# Mutations in a minibinder against a RelE/ParE family toxin

The target was a type II toxin-antitoxin system RelE/ParE family toxin from the Terrabacteria group.

Target sequence: MRFATGPAVKGWDELQRQAPANTTRAWQQMRTNPGGDRSRRHMPLKGSLGTVEIGGRSLPRWQYEVTAGGRVWYAIDAERRTVWVVFAGTGHPKATE

Starting binder sequence: DDEDDDEIFDDYRFLLSMIKWIKEELEDDGIDDDKELRLIYQLIRALKSYIKNSLKSVKKKDKKLKKFLKLLQAKIRKLERKFERYMRRRQ

In silico complex, binder last:
């Protein structure tokens, strides 16, 4: 699992603080069976959101619902055998120092 | 009592939170890498297209949803312009 953007890193860290057990489940899903085990909480994104270009390749993009408002958006890179977290967030205003 | 409508609203509320987070990162100069900038710009354009298509599909009776989608469209358009100015300024 790799992070493609700073917002993805920060959002993932916030999810880990707020919901560590659920964030661990998201990590396990993306590590072991990305794009599998489709459910209400884990689905491909639709329309223009369903793909993302990384390294000149068009990759499928999925959402994992970590909490009621918190989500992870990731791209599946089958060729490189990895996933790219492109965004993560709690659905709440950003806390800054 | 439409369960699908509640789920659809939650999806759009998340998009609003995403737009706000990206805006704040941009204002804080938190996006330094050219690959990251191009990827976030791609996301902004994908969101813009998604919101536009959602507005085309919303039913006339769903006035609350239509109003929220118009808000999202205004926010993403403003973010797109801000991001384009930021990218131009870096050159």
């Amino acid at each position: 699992m790799r992070f493609a953007t700073g917002p993805a890193v920060k959002g993932w860290d916030e999810l880990q603080r707020q919901a560590p057990a659920n964030t661990t489940r998201a990590w396990q899903q993306m590590r072991t069976n990305p794009g599998g085990d489709r459910s209400r909480r884990h689905m491909p994104l639709k329309g223009s959101l369903g793909t993302v270009e990384i390294g000149g390749r068009s990759l499928p993009r999925w959402q994992y619902e970590v909490t009621a408002g918190g989500r992870v958006w990731y791209a599946i890179d089958a060729e490189r055998r990895t996933v790219w977290v492109v965004f993560a967030g709690t659905g709440h205003p950003k806390a800054t120092e | 009592d439409d369960e699908d409508d509640d789920e659809i609203f939650d999806d759009y509320r998340f998009l609003l939170s995403m737009i706000k987070w990206i805006k704040e990162e941009l204002e804080d100069d938190g996006i330094d890498d050219d690959k990251e900038l191009r990827l976030i710009y791609q996301l902004i354009r994908a969101l813009k297209s998604y919101i536009k298509n959602s507005l085309k599909s919303v039913k006339k009776k769903d006035k609350k949803l239509k109003k929220f989608l118009k808000l999202l469209q205004a926010k993403i358009r403003k973010l797109e312009r801000k991001f384009e100015r930021y990218m131009r300024r870096r050159q």

All structures and binding outcomes described here are computational predictions, and none was measured in an experiment.

## The binder's loop and helix 1

The D32E mutation was predicted to be advantageous, and the mutant became the working design. Binder position 32 lies in the loop between helices 1 and 2, where neither Asp nor Glu made lasting contact with the target. The mutation kept the negative charge and added one methylene group, but the contacts do not explain the gain.

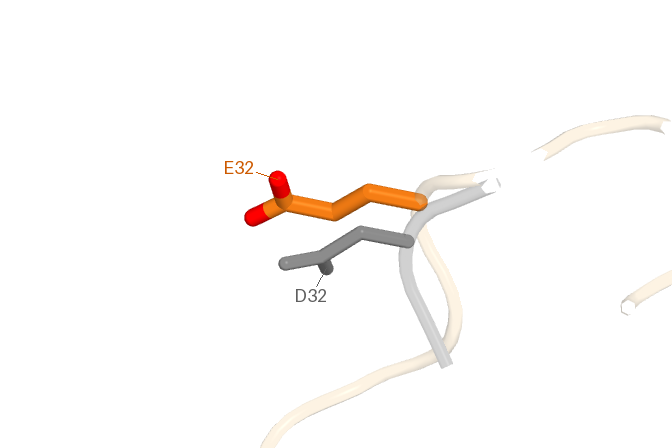
D32E, with no target residue near enough to draw; close-ups show the old side chain in gray, the new one in orange and target residues in blue. In every panel, a dashed line is a polar contact in that particular model; the text follows the consensus of the predictions, so the two can differ.

F14L, in helix 1, scored far below the working design. The binder's Phe14 had rested against target Arg71, Trp73, Phe87, Gly89 and Gly91, whereas the Leu mutant could not be placed reliably on the target. Leucine is also hydrophobic, but it probably cannot replace a broad, flat ring lying among aromatic side chains and exposed glycine backbone.

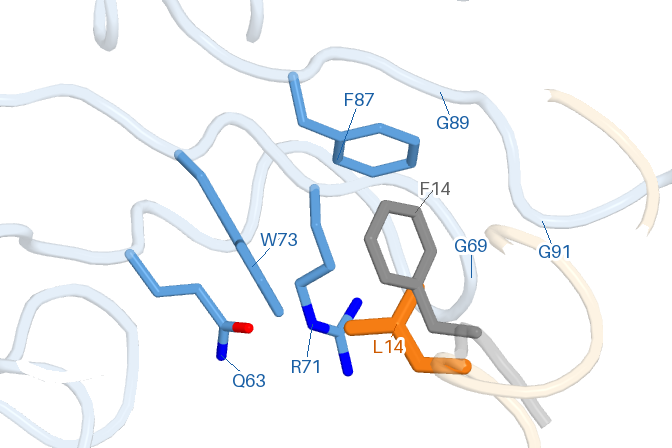
F14L beside target Arg71, Trp73, Phe87, Gly89 and Gly91.

Predicted binding was much weaker with S17K. Ser17, on binder helix 1, had sat against target Gly91, while Lys17 met target Thr90 instead. Elsewhere, binder Trp21 and Leu39 picked up target Pro7 and Ala4, respectively, and binder Ile40 lost Pro7. The close approach to Gly91 may suit a small side chain better than a long, charged one.

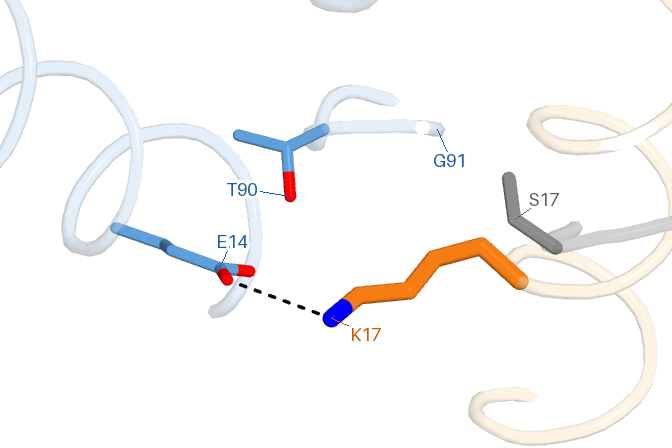
S17K near target Glu14, Thr90 and Gly91.

M18Q was predicted to be severely damaging. Met18 extended from binder helix 1 onto target Trp73 and Phe87, and with Gln in its place no dependable binding arrangement emerged. The two side chains are similar in length, so the likely cost was burying a polar amide against aromatic rings.

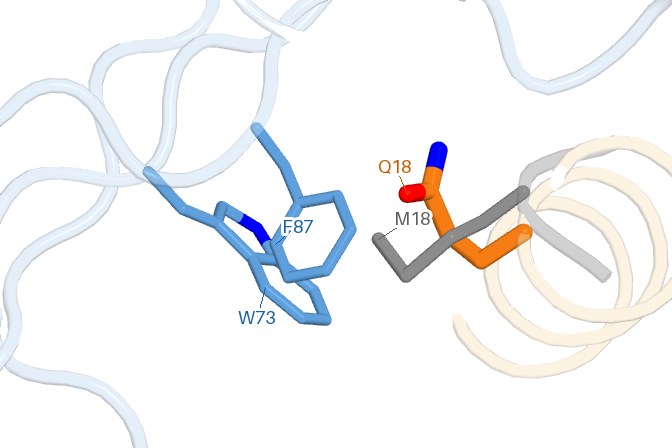
M18Q with target Trp73 and Phe87.

## Helix 2 and the margins of the interface

The double mutant A46I/Y50F, in helix 2, scored well below the working design. Binder Ala46 and Tyr50 had each formed a hydrogen bond from their backbone to target Ser48, with Ala46 also lying against that serine and Tyr50 against target Leu49. The mutant's position on the target was uncertain. A branched Ile might crowd Ser48, but its effect could not be separated from that of removing the Tyr hydroxyl.

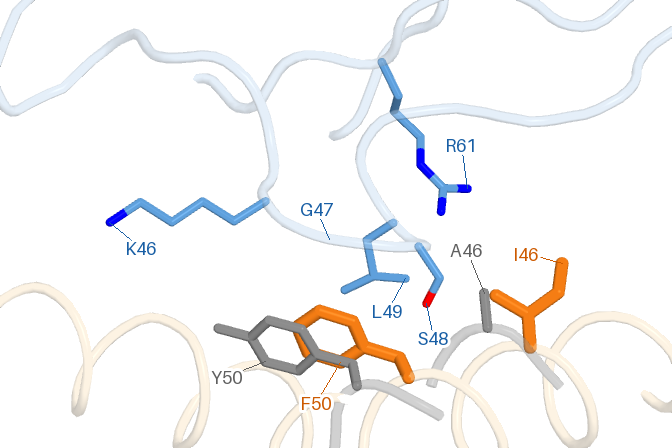
A46I and Y50F near target Lys46, Ser48, Leu49 and Arg61.

D11E, in helix 1, made predicted binding far weaker. Binder Asp11 had formed a salt bridge with target Arg71. The mutant docked differently, with Glu11 against target Arg2 and hydrogen-bonded to the backbone of target Phe3. Because the charge was unchanged, the result suggests that the salt bridge depends on the shorter reach of Asp.

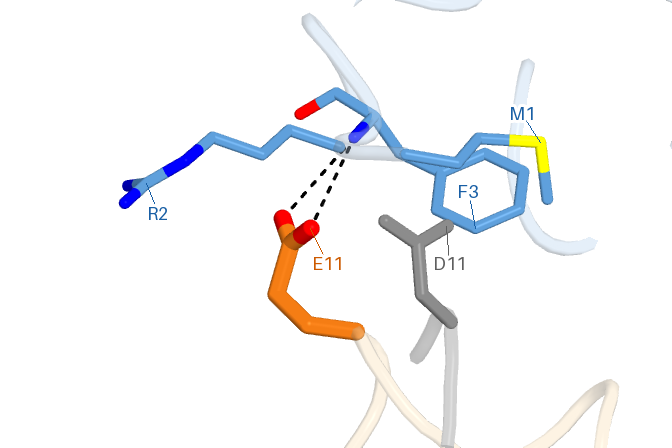
D11E near target Met1, Arg2 and Phe3, with the old binder superimposed on the new pose.

The loop mutation D29L was predicted to be tolerated, scoring about level with the working design, and was not carried forward. Binder Asp29 had formed a salt bridge with target Lys10, which Leu29 only grazed. Binder Leu39 also shifted from target Ile54 to Ala4 and Thr5. The salt bridge appeared dispensable, perhaps because ion pairs on a loop compete with water and add little.

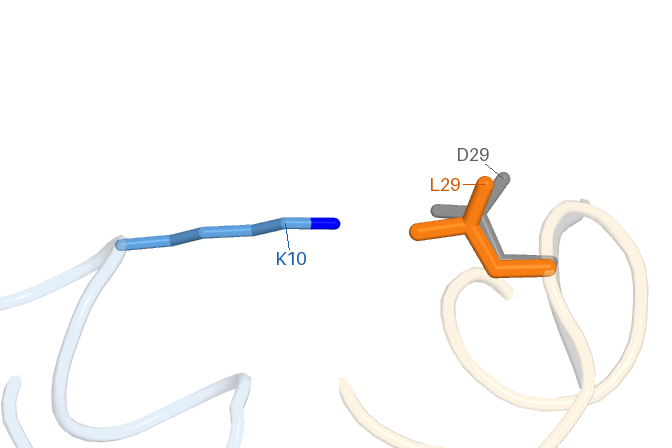
D29L next to target Lys10.

Q42L was predicted to be highly damaging. From binder helix 2, Gln42 had lain along target Val52 and Glu53 and made a hydrogen bond to the Glu53 backbone. Leu42 kept only a marginal contact with Glu53, while binder Ile40 lost target Pro7 and binder Leu47 lost target Trp73. The amide, which can pair with the backbone of a strand as leucine cannot, probably helped to seat the helix.

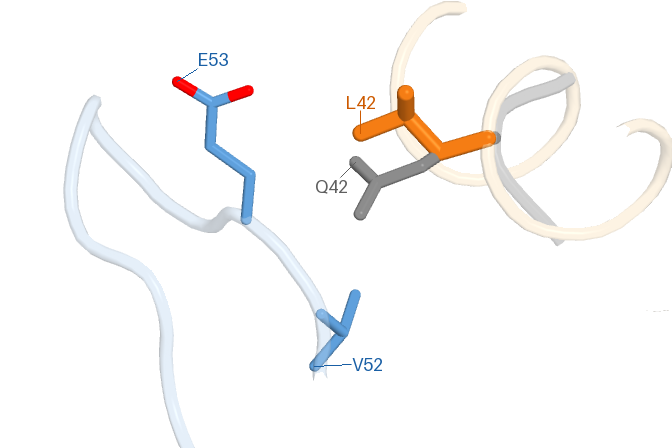
Q42L alongside target Val52 and Glu53.

## Around target Trp73 and Leu49

D11Y scored far below the working design. On binder helix 1, Tyr11 replaced the salt bridge to target Arg71 with packing against target Gln63, Arg71 and Trp73, and binder Leu39 lost target Ile54. The broader contact apparently did not compensate for the missing charge pair. Together with D11E, this suggested that the position needs both a negative charge and a short side chain.

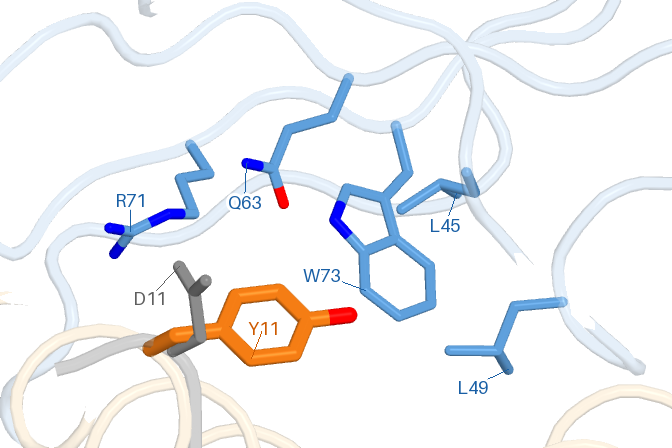
D11Y among target Leu49, Gln63, Arg71 and Trp73.

With L43V, predicted binding was again much weaker. Leu43 had reached from binder helix 2 to target Trp73, and the Val mutant yielded no trustworthy model of the complex. Valine is shorter and less favorable in a helix, so it may have left a gap beside the tryptophan or unsettled the helix itself.

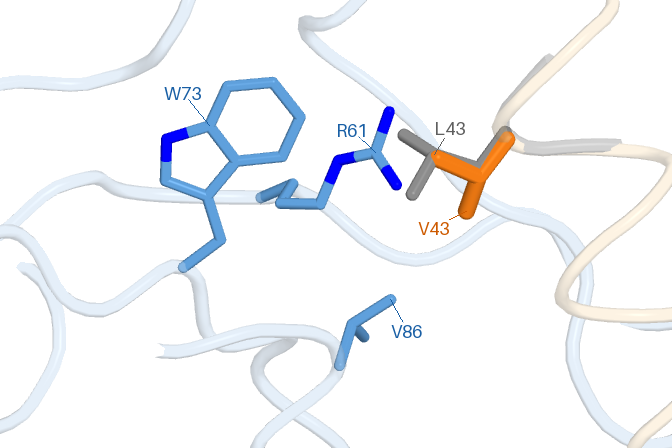
L43V with target Arg61, Trp73 and Val86.

Y50H left predicted binding essentially unchanged, and the working design kept Tyr50. His50, in binder helix 2, preserved both the backbone hydrogen bond to target Ser48 and the packing on target Leu49, although binder Leu47 no longer touched Leu49. A smaller, more polar ring thus seemed sufficient to cover that leucine.

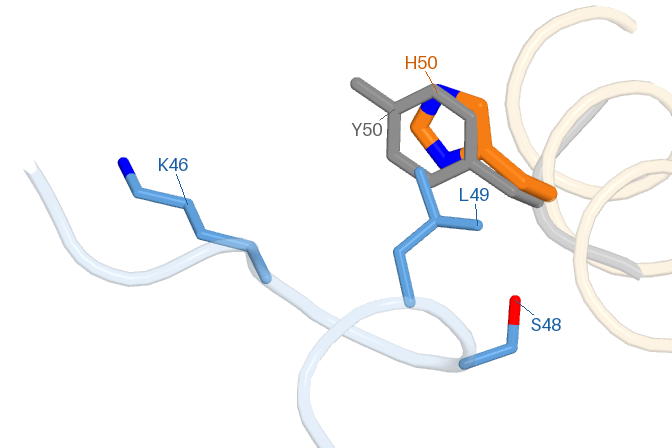
Y50H near target Lys46, Ser48 and Leu49.

Combining I40S and Y50W in helix 2 was predicted to be strongly damaging. Binder Ile40 had lain against target Thr5 and Pro7, whereas Ser40 merely brushed Thr5. Trp50 retained the contacts of Tyr50 with target Ser48 and Leu49, and binder Lys20 gained a contact with target Pro93. The lost nonpolar packing at position 40 is a plausible cause, but neither mutation was tested alone, and the bulk of Trp may also have mattered.

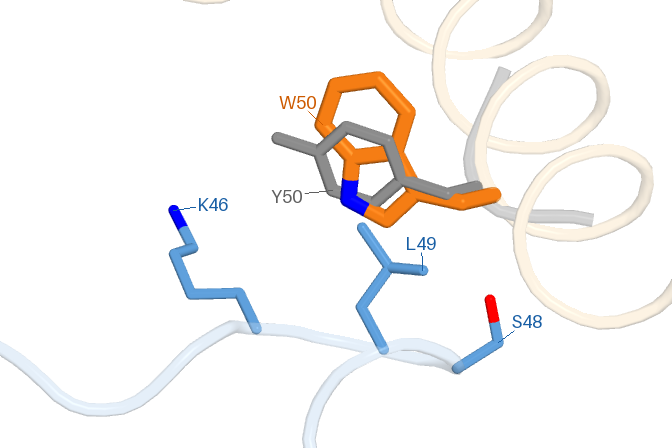
The Y50W mutation of the double mutant, near target Lys46, Ser48 and Leu49.

M18I also scored far below the working design. Like Met18, binder Ile18 touched target Trp73 and Phe87, so its own contacts do not account for the drop. Elsewhere, binder Trp21 gained target Pro7 as binder Ile40 lost it, and binder Leu39 moved from target Ile54 to Ala4. The rigid, β-branched Ile may have nudged the helices out of place. With M18Q, this implied a need for a side chain that is both nonpolar and flexible.

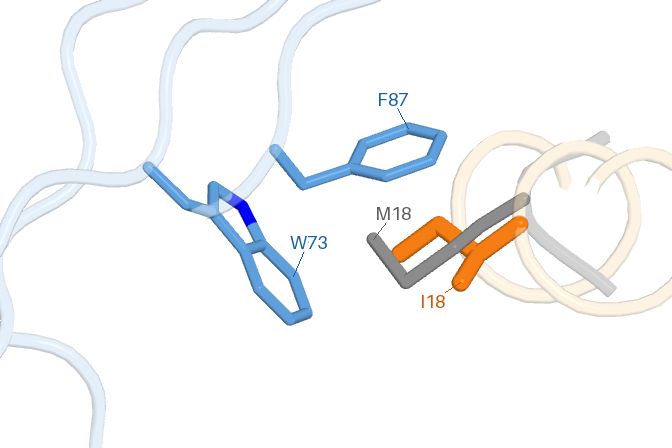
M18I against target Trp73 and Phe87.

## The two helices along the target surface

Predicted binding was far weaker for the helix 1 double mutant D11G/F14V. The binder adopted another orientation, without the Asp11 salt bridge to target Arg71 or the Phe14 contacts around target Trp73 and Phe87. Gly11 made only glancing contact with target Met1 and Phe3, and Val14 settled against target Phe3 and Trp12. Single mutations at both positions had already been predicted to be damaging, so either change could have displaced the binder.

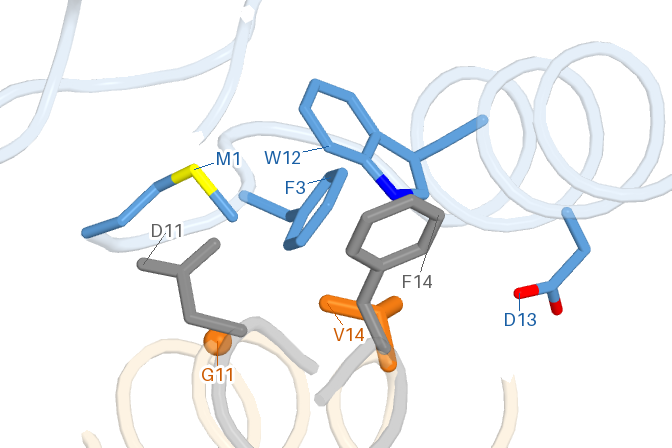
D11G and F14V near target Met1, Phe3 and Trp12, with the old binder superimposed on the new pose.

F14Y in helix 1, paired with I40D in helix 2, was predicted to be very damaging. Binder Tyr14 stayed against target Arg71, Phe87 and Gly91 and formed a hydrogen bond to the Gly89 backbone, but lacked the contact that Phe14 had made with Trp73. Asp40 had no persistent partner, where Ile40 had covered target Thr5 and Pro7. Binder Leu39 and Leu47 also lost target Ile54 and Trp73, respectively. Both mutations put polar groups where nonpolar packing had been, and their shares of the loss could not be distinguished.

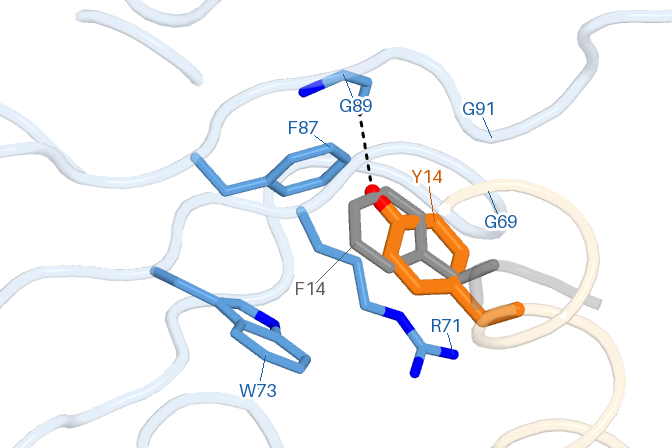
The F14Y mutation of the double mutant, among target Arg71, Trp73, Phe87, Gly89 and Gly91.

Y50S scored well below the working design. Tyr50, in binder helix 2, had covered target Leu49 and bonded through its backbone to target Ser48, but no convincing complex was modelled with Ser50. Any of these residues could supply that backbone bond, so the contrast with Y50H suggests that a ring, or comparable bulk, is needed over Leu49.

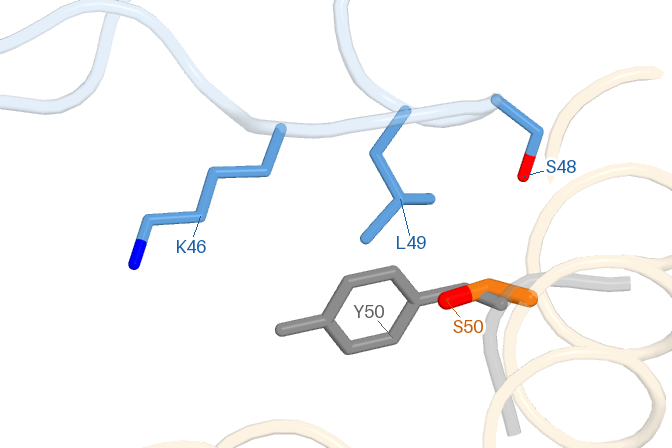
Y50S near target Lys46, Ser48 and Leu49.

The helix 1 double mutant W21D/E25F was predicted to be advantageous and became the working design. Binder Trp21 had touched target Lys10, Phe87 and Lys94, of which Asp21 kept only Phe87. Binder Glu25 had contacted target Pro7 and formed a salt bridge with Lys10, whereas Phe25 lay against target Gly6 and Pro7. In effect, the aromatic and acidic residues traded places by one helical turn. A flat ring over glycine and proline may have outweighed the lost salt bridge, although neither mutation can be credited alone.

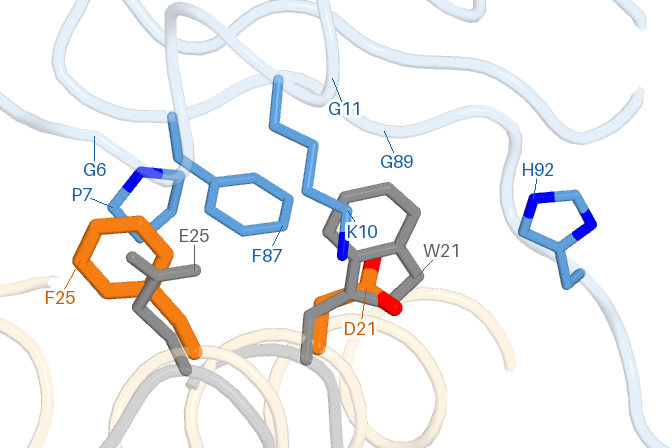
W21D and E25F near target Gly6, Pro7, Lys10 and Phe87.

## What the target asks of a binder

The best design overall carried W21D, E25F and D32E. It scored far above the starting binder, and its interface was modelled with confidence.

Final binder sequence: DDEDDDEIFDDYRFLLSMIKDIKEFLEDDGIEDDKELRLIYQLIRALKSYIKNSLKSVKKKDKKLKKFLKLLQAKIRKLERKFERYMRRRQ

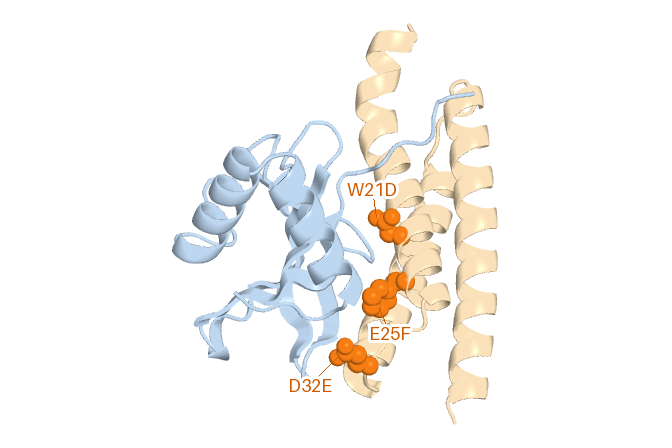
The final complex, with the target in pale blue, the binder in pale orange and the side chains that differ from the start as orange spheres.

The predictions favor a closely fitted nonpolar core over target Trp73 and Phe87, made of Phe at binder position 14, flexible Met at 18 and Leu at 43. Binder Leu15 and Leu47 also meet Trp73 but were not varied. Around this core, they favor a short acid at binder position 11 for target Arg71, small Ser at 17 against target Gly91, and the Gln42 amide for the backbone of target Glu53. Binder position 50 appears to need a ring over target Leu49, with Tyr and His scoring alike.

Evidence from paired mutations is less direct. It supports keeping binder Ala46 beside target Ser48 and Ile40 on target Thr5 and Pro7, and placing Phe25 over target Gly6 and Pro7 in combination with Asp21. Binder Glu32 was favored for reasons the contacts did not reveal, while salt bridges to target Lys10 appeared optional.

The predictions argue against shrinking the core side chains, making them polar or β-branched, and trading the Arg71 salt bridge or the Glu53 hydrogen bond for nonpolar contact. Even conservative mutations such as D11E, M18I and L43V were predicted to weaken binding sharply, which suggests that this surface selects for exact length and shape as well as chemical type.